# Mutating a minibinder against pyridoxamine 5'-phosphate oxidase

The target is pyridoxamine 5'-phosphate oxidase from an unclassified member of the Verrucomicrobiota.

Target sequence: MKSLSSQRKDYCQGALRRADLKKIPMEQFDLWFQEASMCDAITEPNAMSLSTANCDRLLTSRMVLLKGYEKDGFRFFTNSTSIKGRHIAENPNVALLFYWPPLERQVRINGTASLLPRVETEKYFHSRPRNSQLAACASFQSMTLSNRHTLESRMQELKKKYKNQEVPVPDFWNGYLVAPHSMQFWQGRSDRLHDCFQYTKKESAWIIERLNP

Starting binder sequence: MDFDDLPPEERKEILRIAIPRLERIHIALFAQSRQEEEKKGPLAGAYYRRMDAAFDVGRIIRKFKRELRELE

Folding the sequences together gives this model.
């Protein structure tokens, strides 16, 4: 049974106070992400918007799934030949957005995206079920062979081809690290005011500022 | 006998017991993943498997909370 102090924290969910913030923004993200992960009204807490731009500042956005996070930032995996992959290669500046409406929360990230070391991408790829690995390979063949068989047919061909072998990780299949240089934690309130705190990286430390509603 | 065939009060009791235990497991999975992979260098497959497990436990917690709310 939760204590009265725990119930009071539930009542104070509409306020974010400077005194309660973690010093490290990835620790603050970890706290909020775990809360979102246990909130039954949220379908995909790890869904995030990724905004990218090319060298001409043409912006595009799409949803990607967070697959891991540590002190160094946020990890996702995608096709590096896609628009988002080509944008990152030209211009590493990206924005991420987590939006958790049932908690009236947003986490807004500005940072730089880079390819993960290939060995890490391979470890992630091979940690997945074998059929998921084969499906990634089959989708790659679909992109390069316009009059090919159904996906099921390609899957069977690949199962035979790689029987008793490690499935090769396609060259276009890559992981990315978004290293944040600023992160905002936005908390909505019942009075339509909100609390917003921004962490900004200065050398080896994080500076926290309250932003006006 | 399926869980859905149990009386509503028994189903609520089971969910009320299970949810807090799953929440503790969820927290532990994040902590274990972080401890194993705080060293410099590329993250290992074990990190990703445990993070996937944490995401799956979270999904189960959310499903069970929805079921409990619907019974209440």
């Amino acid at each position: 049974m939760k204590s009265l102090s725990s119930q009071r924290k539930d009542y104070c969910q509409g306020a974010l106070r400077r005194a309660d913030l973690k010093k490290i923004p990835m620790e603050q993200f970890d706290l909020w992400f775990q809360e979102a992960s246990m909130c039954d009204a949220i379908t995909e807490p790890n869904a995030m918007s990724l905004s990218t731009a090319n060298c001409d500042r043409l912006l595009t956005s799409r949803m990607v799934l967070l697959k891991g996070y540590e002190k160094d930032g946020f990890r996702f995996f995608t096709n590096s030949t896609s628009i988002k992959g080509r944008h990152i290669a030209e211009n590493p500046n990206v924005a991420l957005l987590f939006y958790w409406p049932p908690l009236e929360r947003q986490v807004r990230i500005n940072g730089t995206a880079s390819l993960l070391p290939r060995v890490e991408t391979e470890k992630y790829f091979h940690s997945r079920p074998r059929n998921s690995q084969l499906a990634a390979c089959a989708s790659f063949q679909s992109m390069t062979l316009s009059n090919r068989h159904t996906l099921e047919s390609r899957m069977q061909e690949l199962k035979k081809k790689y029987k008793n072998q490690e499935v090769p990780v396609p060259d276009f299949w890559n992981g990315y690290l978004v290293a944040p240089h600023s992160m905002q934690f936005w908390q909505g309130r019942s009075d339509r005011l909100h609390d917003c705190f921004q962490y900004t990286k200065k050398e080896s430390a994080w500076i926290i500022e309250r932003l006006n509603p | 006998m399926d869980f859905d065939d149990l009386p509503p009060e028994e189903r609520k009791e089971i969910l009320r017991i299970a949810i807090p235990r799953l929440e503790r497991i969820h927290i532990a999975l994040f902590a274990q993943s972080r401890q194993e992979e705080e060293k410099k260098g590329p993250l290992a497959g074990a990190y990703y498997r445990r993070m996937d497990a944490a995401f799956d436990v979270g999904r189960i917690i959310r499903k069970f909370k929805r079921e409990l709310r619907e019974l209440e």

Nothing here is measured: all structures and effects on binding are computed predictions.

## G45R

Computed binding for G45R is about the same as for the starting design, which remains the baseline. In binder helix 2, glycine only grazes target K123 and S127. Arginine lies against target H126 and S127 and forms a salt bridge with E166, yet these added contacts bring no clear gain.

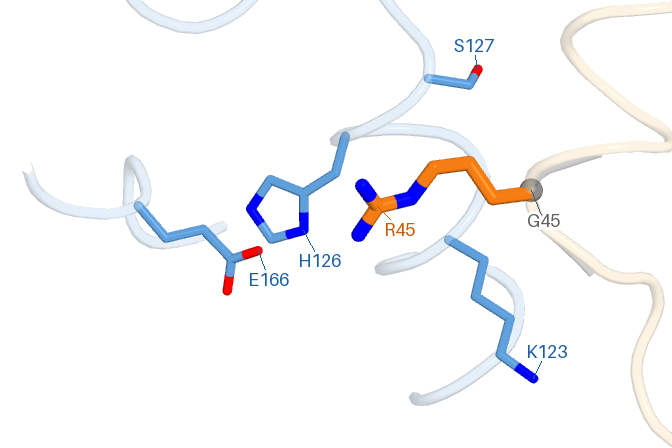
G45R near target K123, H126, S127 and E166, with the old residue gray, the new one orange and the target's residues blue. These views use one predicted model apiece and draw its polar contacts as dashes; the text goes by what most predictions agree on, which may be fewer bonds.

## R62N

The R62N mutation is predicted to compromise affinity severely and is dropped. R62, in binder helix 2, hydrogen bonds to the backbone of target S37, I42 and T43. Asparagine bonds to the backbone of S37 and C39 but loses target I42, T43, M38 and P45. It is probably too short to span this stretch.

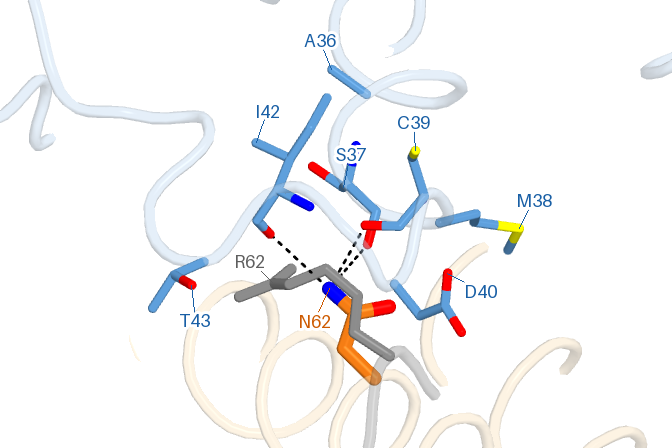
R62N beside target S37, C39, I42 and T43.

## H26L+I27R+S33A

The model says H26L+I27R+S33A strengthens the interface, making this mutant the baseline. In binder helix 1, H26 rests on target Q34 and I27 brushes it, whereas L26 and R27 both settle against target M38. Leucine and the hydrocarbon stem of arginine plausibly suit that nonpolar methionine. Binder position 33 hardly meets target E70 before or after, though no single mutation can be given the credit.

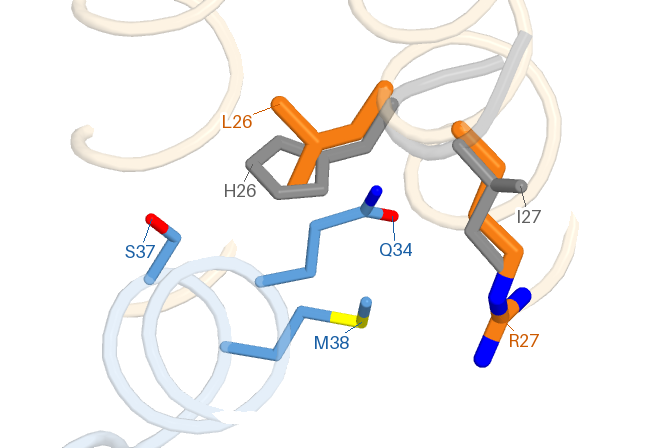
H26L+I27R beside target Q34, S37 and M38.

## R34H

With R34H present, the binder's hold is expected to tighten, and the mutation joins the baseline. On binder helix 1, arginine forms a salt bridge with target D30. Histidine instead hydrogen bonds to target D30 and E70, nestling against both and Y69. A compact polar ring seems to fit here better than a long charged chain.

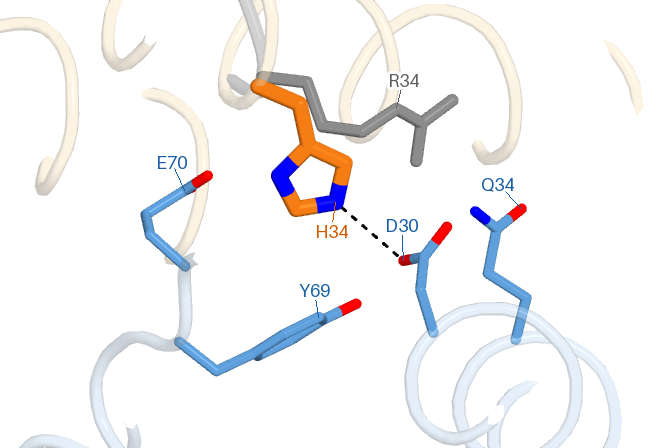
R34H among target D30, Y69 and E70.

## H34S+L43A+G45I

The predicted effect of H34S+L43A+G45I on binding is strongly negative, so the baseline stands. Serine keeps none of the histidine's contacts. In the binder's loop, A43 still touches target E120 but loses leucine's backbone hydrogen bond to it and the packing against E70 and R75. Neighboring binder P42 also disengages, while I45 gains contact with target S127. The shortened side chains are plausible culprits, but their effects are not separated.

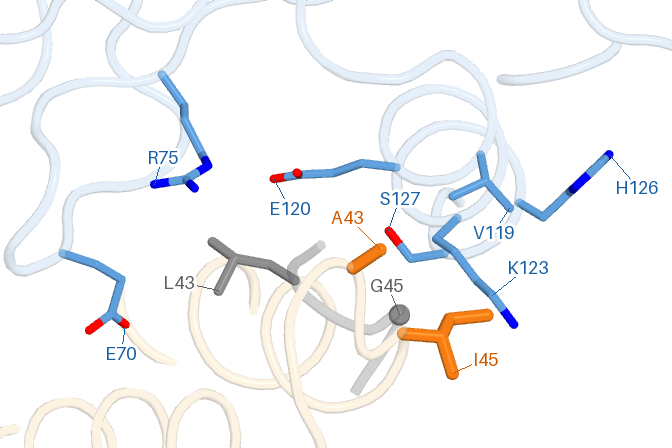
L43A+G45I near target E70, R75, E120 and S127.

## L26P+F30L+E37M

The complex bearing L26P+F30L+E37M is predicted to be far looser than the baseline, and this mutant is discarded. Binder F30 lies against target F33, Q34 and Y69, whereas leucine keeps only Q34. Binder P26 still meets target M38, and M37 still meets target E70. Lost aromatic packing and a proline straining helix 1 could both contribute.

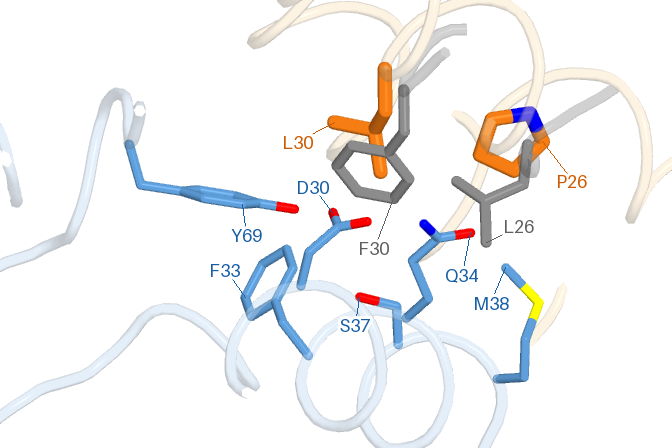
L26P+F30L facing target F33, Q34, M38 and Y69.

## P42A

Computed binding is essentially unaltered by P42A, leaving the baseline in place. The binder's loop proline sits against target P117, V119 and E120, while alanine merely skims the last two. This packing appears to contribute little.

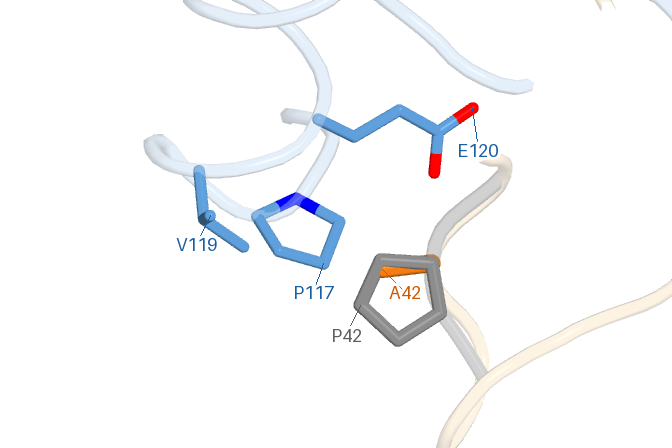
P42A beside target P117, V119 and E120.

## E37I

The E37I mutation is predicted to spare affinity without improving it, and is not kept. E37, in binder helix 1, presses a negative charge close to target E70. Isoleucine preserves the contact without the charge, so relieving that repulsion seems insufficient by itself.

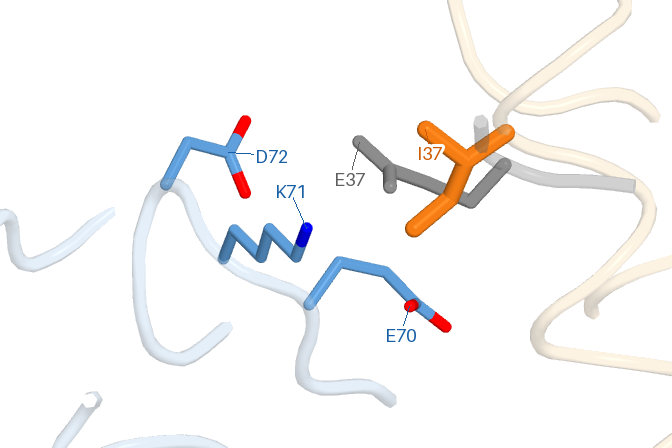
E37I near target E70, K71 and D72.

## G45A+R62H+K65A

The model says G45A+R62H+K65A greatly weakens the interface, and the baseline stays. The mutant cannot be placed reliably on the target, so its contacts are unknown. In the baseline, binder G45 is scarcely engaged, while R62 and K65 bond to the target backbone at S37, M38, I42 and T43. Shortening both donors may undo that attachment.

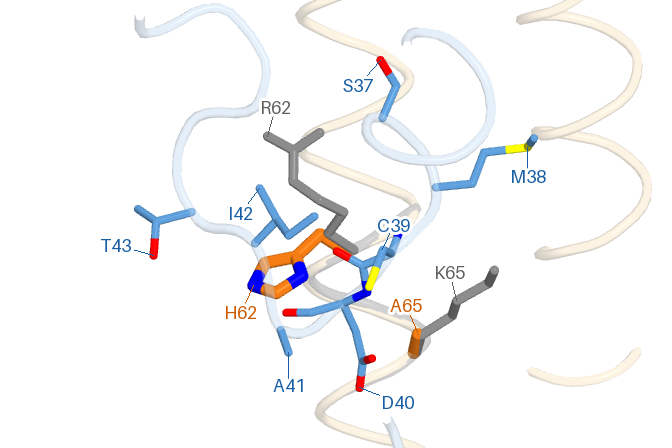
R62H+K65A laid onto the baseline's pose, near target S37, M38, D40, I42 and T43.

## R49N

With R49N present, the binder's grip is expected to hold steady, and the baseline is unchanged. Arginine in binder helix 2 leans on target S127, which asparagine only just reaches. That contact looks dispensable, although a new one between binder F55 and target L66 could compensate.

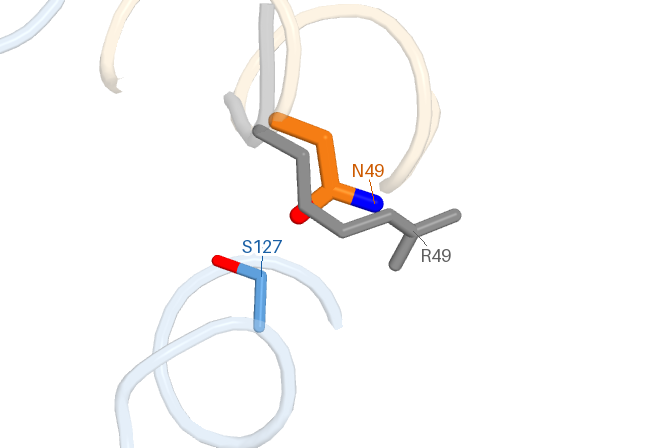
R49N beside target S127.

## R66K

The modelled effect of R66K on binding is neutral, so arginine stays. R66, in binder helix 2, rests against target D40 and bonds to its backbone, while lysine makes only glancing contact. Binder R62, K65 and R69 also engage D40, perhaps cushioning the loss.

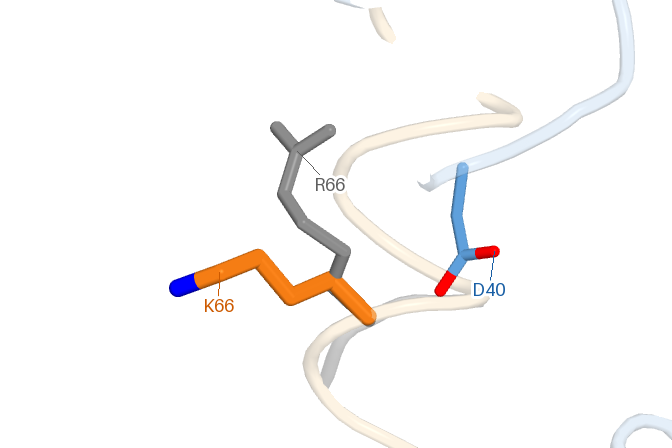
R66K beside target D40.

## E23L

The complex bearing E23L is predicted to be looser than the baseline, and the mutation is dropped. Both side chains reach from binder helix 1 to target M38, but in the mutant, binder I61 loses its own contact with M38. That loss may outweigh any benefit of a more hydrophobic residue.

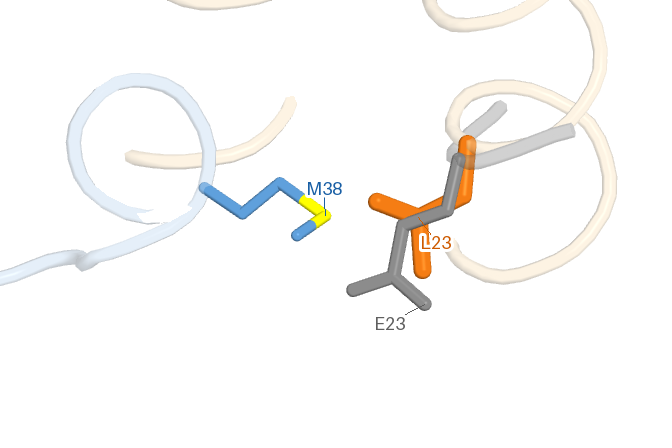
E23L beside target M38.

## Y48K

Computed binding is far weaker for Y48K, which is rejected. Y48, in binder helix 2, fits against target R75, F77, E120 and Y124 and hydrogen bonds to E120. The lysine mutant yields no dependable arrangement to inspect. Presumably a flexible, charged chain substitutes poorly for a ring in this partly aromatic patch.

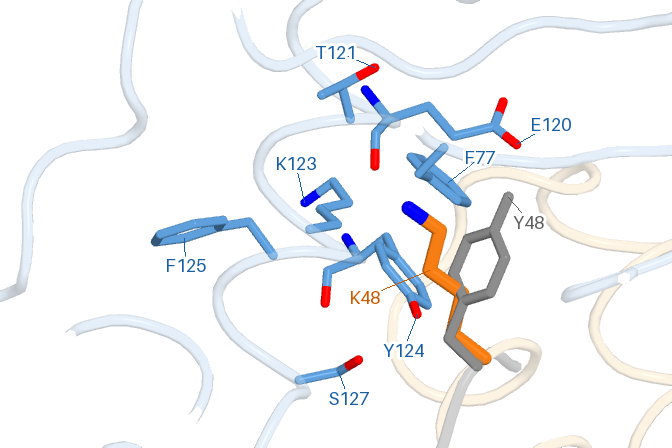
Y48K laid onto the baseline's pose, near target F77, E120 and Y124.

## E37M

The E37M mutation boosts predicted affinity and enters the baseline. Methionine keeps contact with target E70 without glutamate's repulsion. So does isoleucine, which suggests that methionine's longer, unbranched shape matters too. Nearby, binder L43 trades target E70 for V119, and binder F55 gains target L66, but the contacts do not settle the cause.

This result also implies that the earlier L26P+F30L+E37M mutant suffers from L26P, F30L or both. A combination can hide a useful mutation.

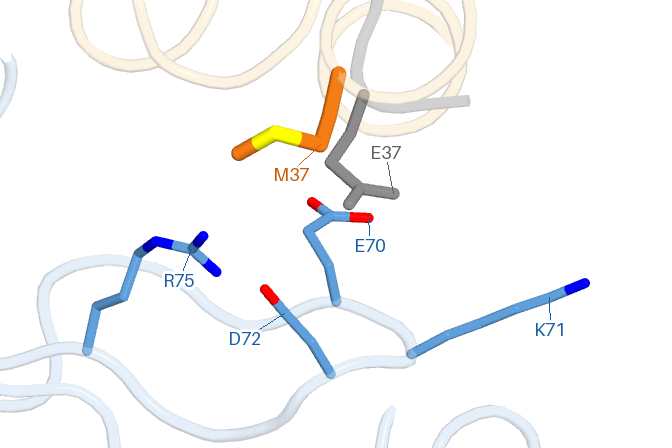
E37M near target E70, K71, D72 and R75.

## Y48N

The model says Y48N weakens the interface, so tyrosine stays. Asparagine retains contact with target Y124 but loses F77 and the hydrogen bonds tyrosine now makes to target R75 and E120. As with lysine, the likely problem is the missing ring and its hydroxyl.

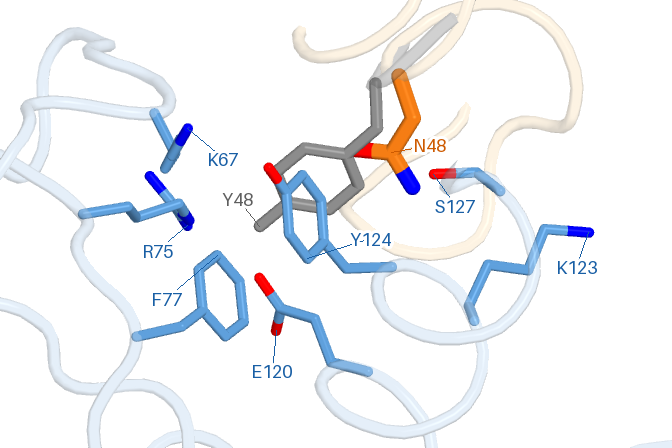
Y48N among target R75, F77, E120 and Y124.

## R27Q

With R27Q present, the binder's hold is expected to stay much the same, and the baseline is retained. Arginine lies against target M38, whereas glutamine only brushes Q34 and M38. Binder R27 therefore seems unnecessary for the earlier gain from H26L+I27R+S33A.

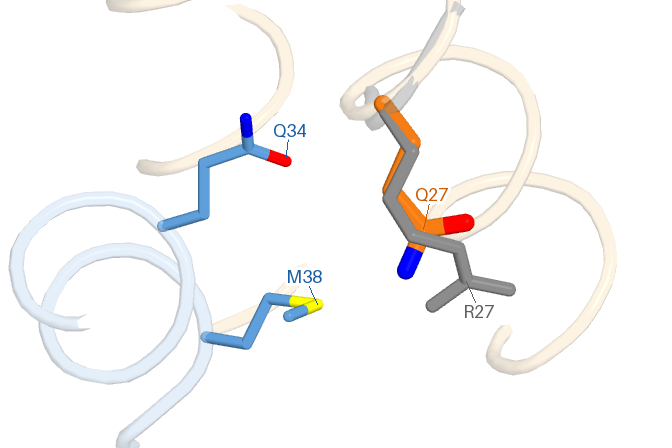
R27Q beside target Q34 and M38.

## The final design and what this target wants

The best design carries H26L+I27R+S33A+R34H+E37M, all in helix 1. Its interface is confidently modelled, and its predicted binding is far better than at the start.

Final binder sequence: MDFDDLPPEERKEILRIAIPRLERILRALFAQAHQEMEKKGPLAGAYYRRMDAAFDVGRIIRKFKRELRELE

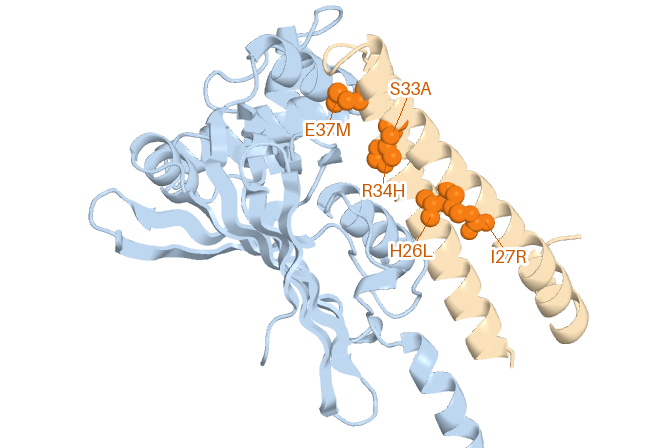
The final complex, with the target pale blue, the binder pale orange and the mutated side chains as orange spheres.

The predictions favor aromatic binder residues against the target's aromatic patches: Y48 at target F77 and Y124 and, less certainly, F30 at target F33 and Y69. They also favor a long hydrogen bond donor, binder R62, reaching the target backbone at S37, I42 and T43.

Along binder helix 1, they prefer histidine at 34 to link target D30 and E70, and flexible, uncharged methionine at 37 beside E70. Around target M38, they favor glutamate over leucine at binder position 23, and possibly leucine at 26. Binder positions 27, 42, 45, 49 and 66 tolerate the single substitutions tried.

The changes to avoid, by these predictions, are shortening binder R62 and removing the ring of Y48. Trimming binder H34, L43 or K65, or placing proline in helix 1, also looks risky, though that evidence comes only from combined mutations.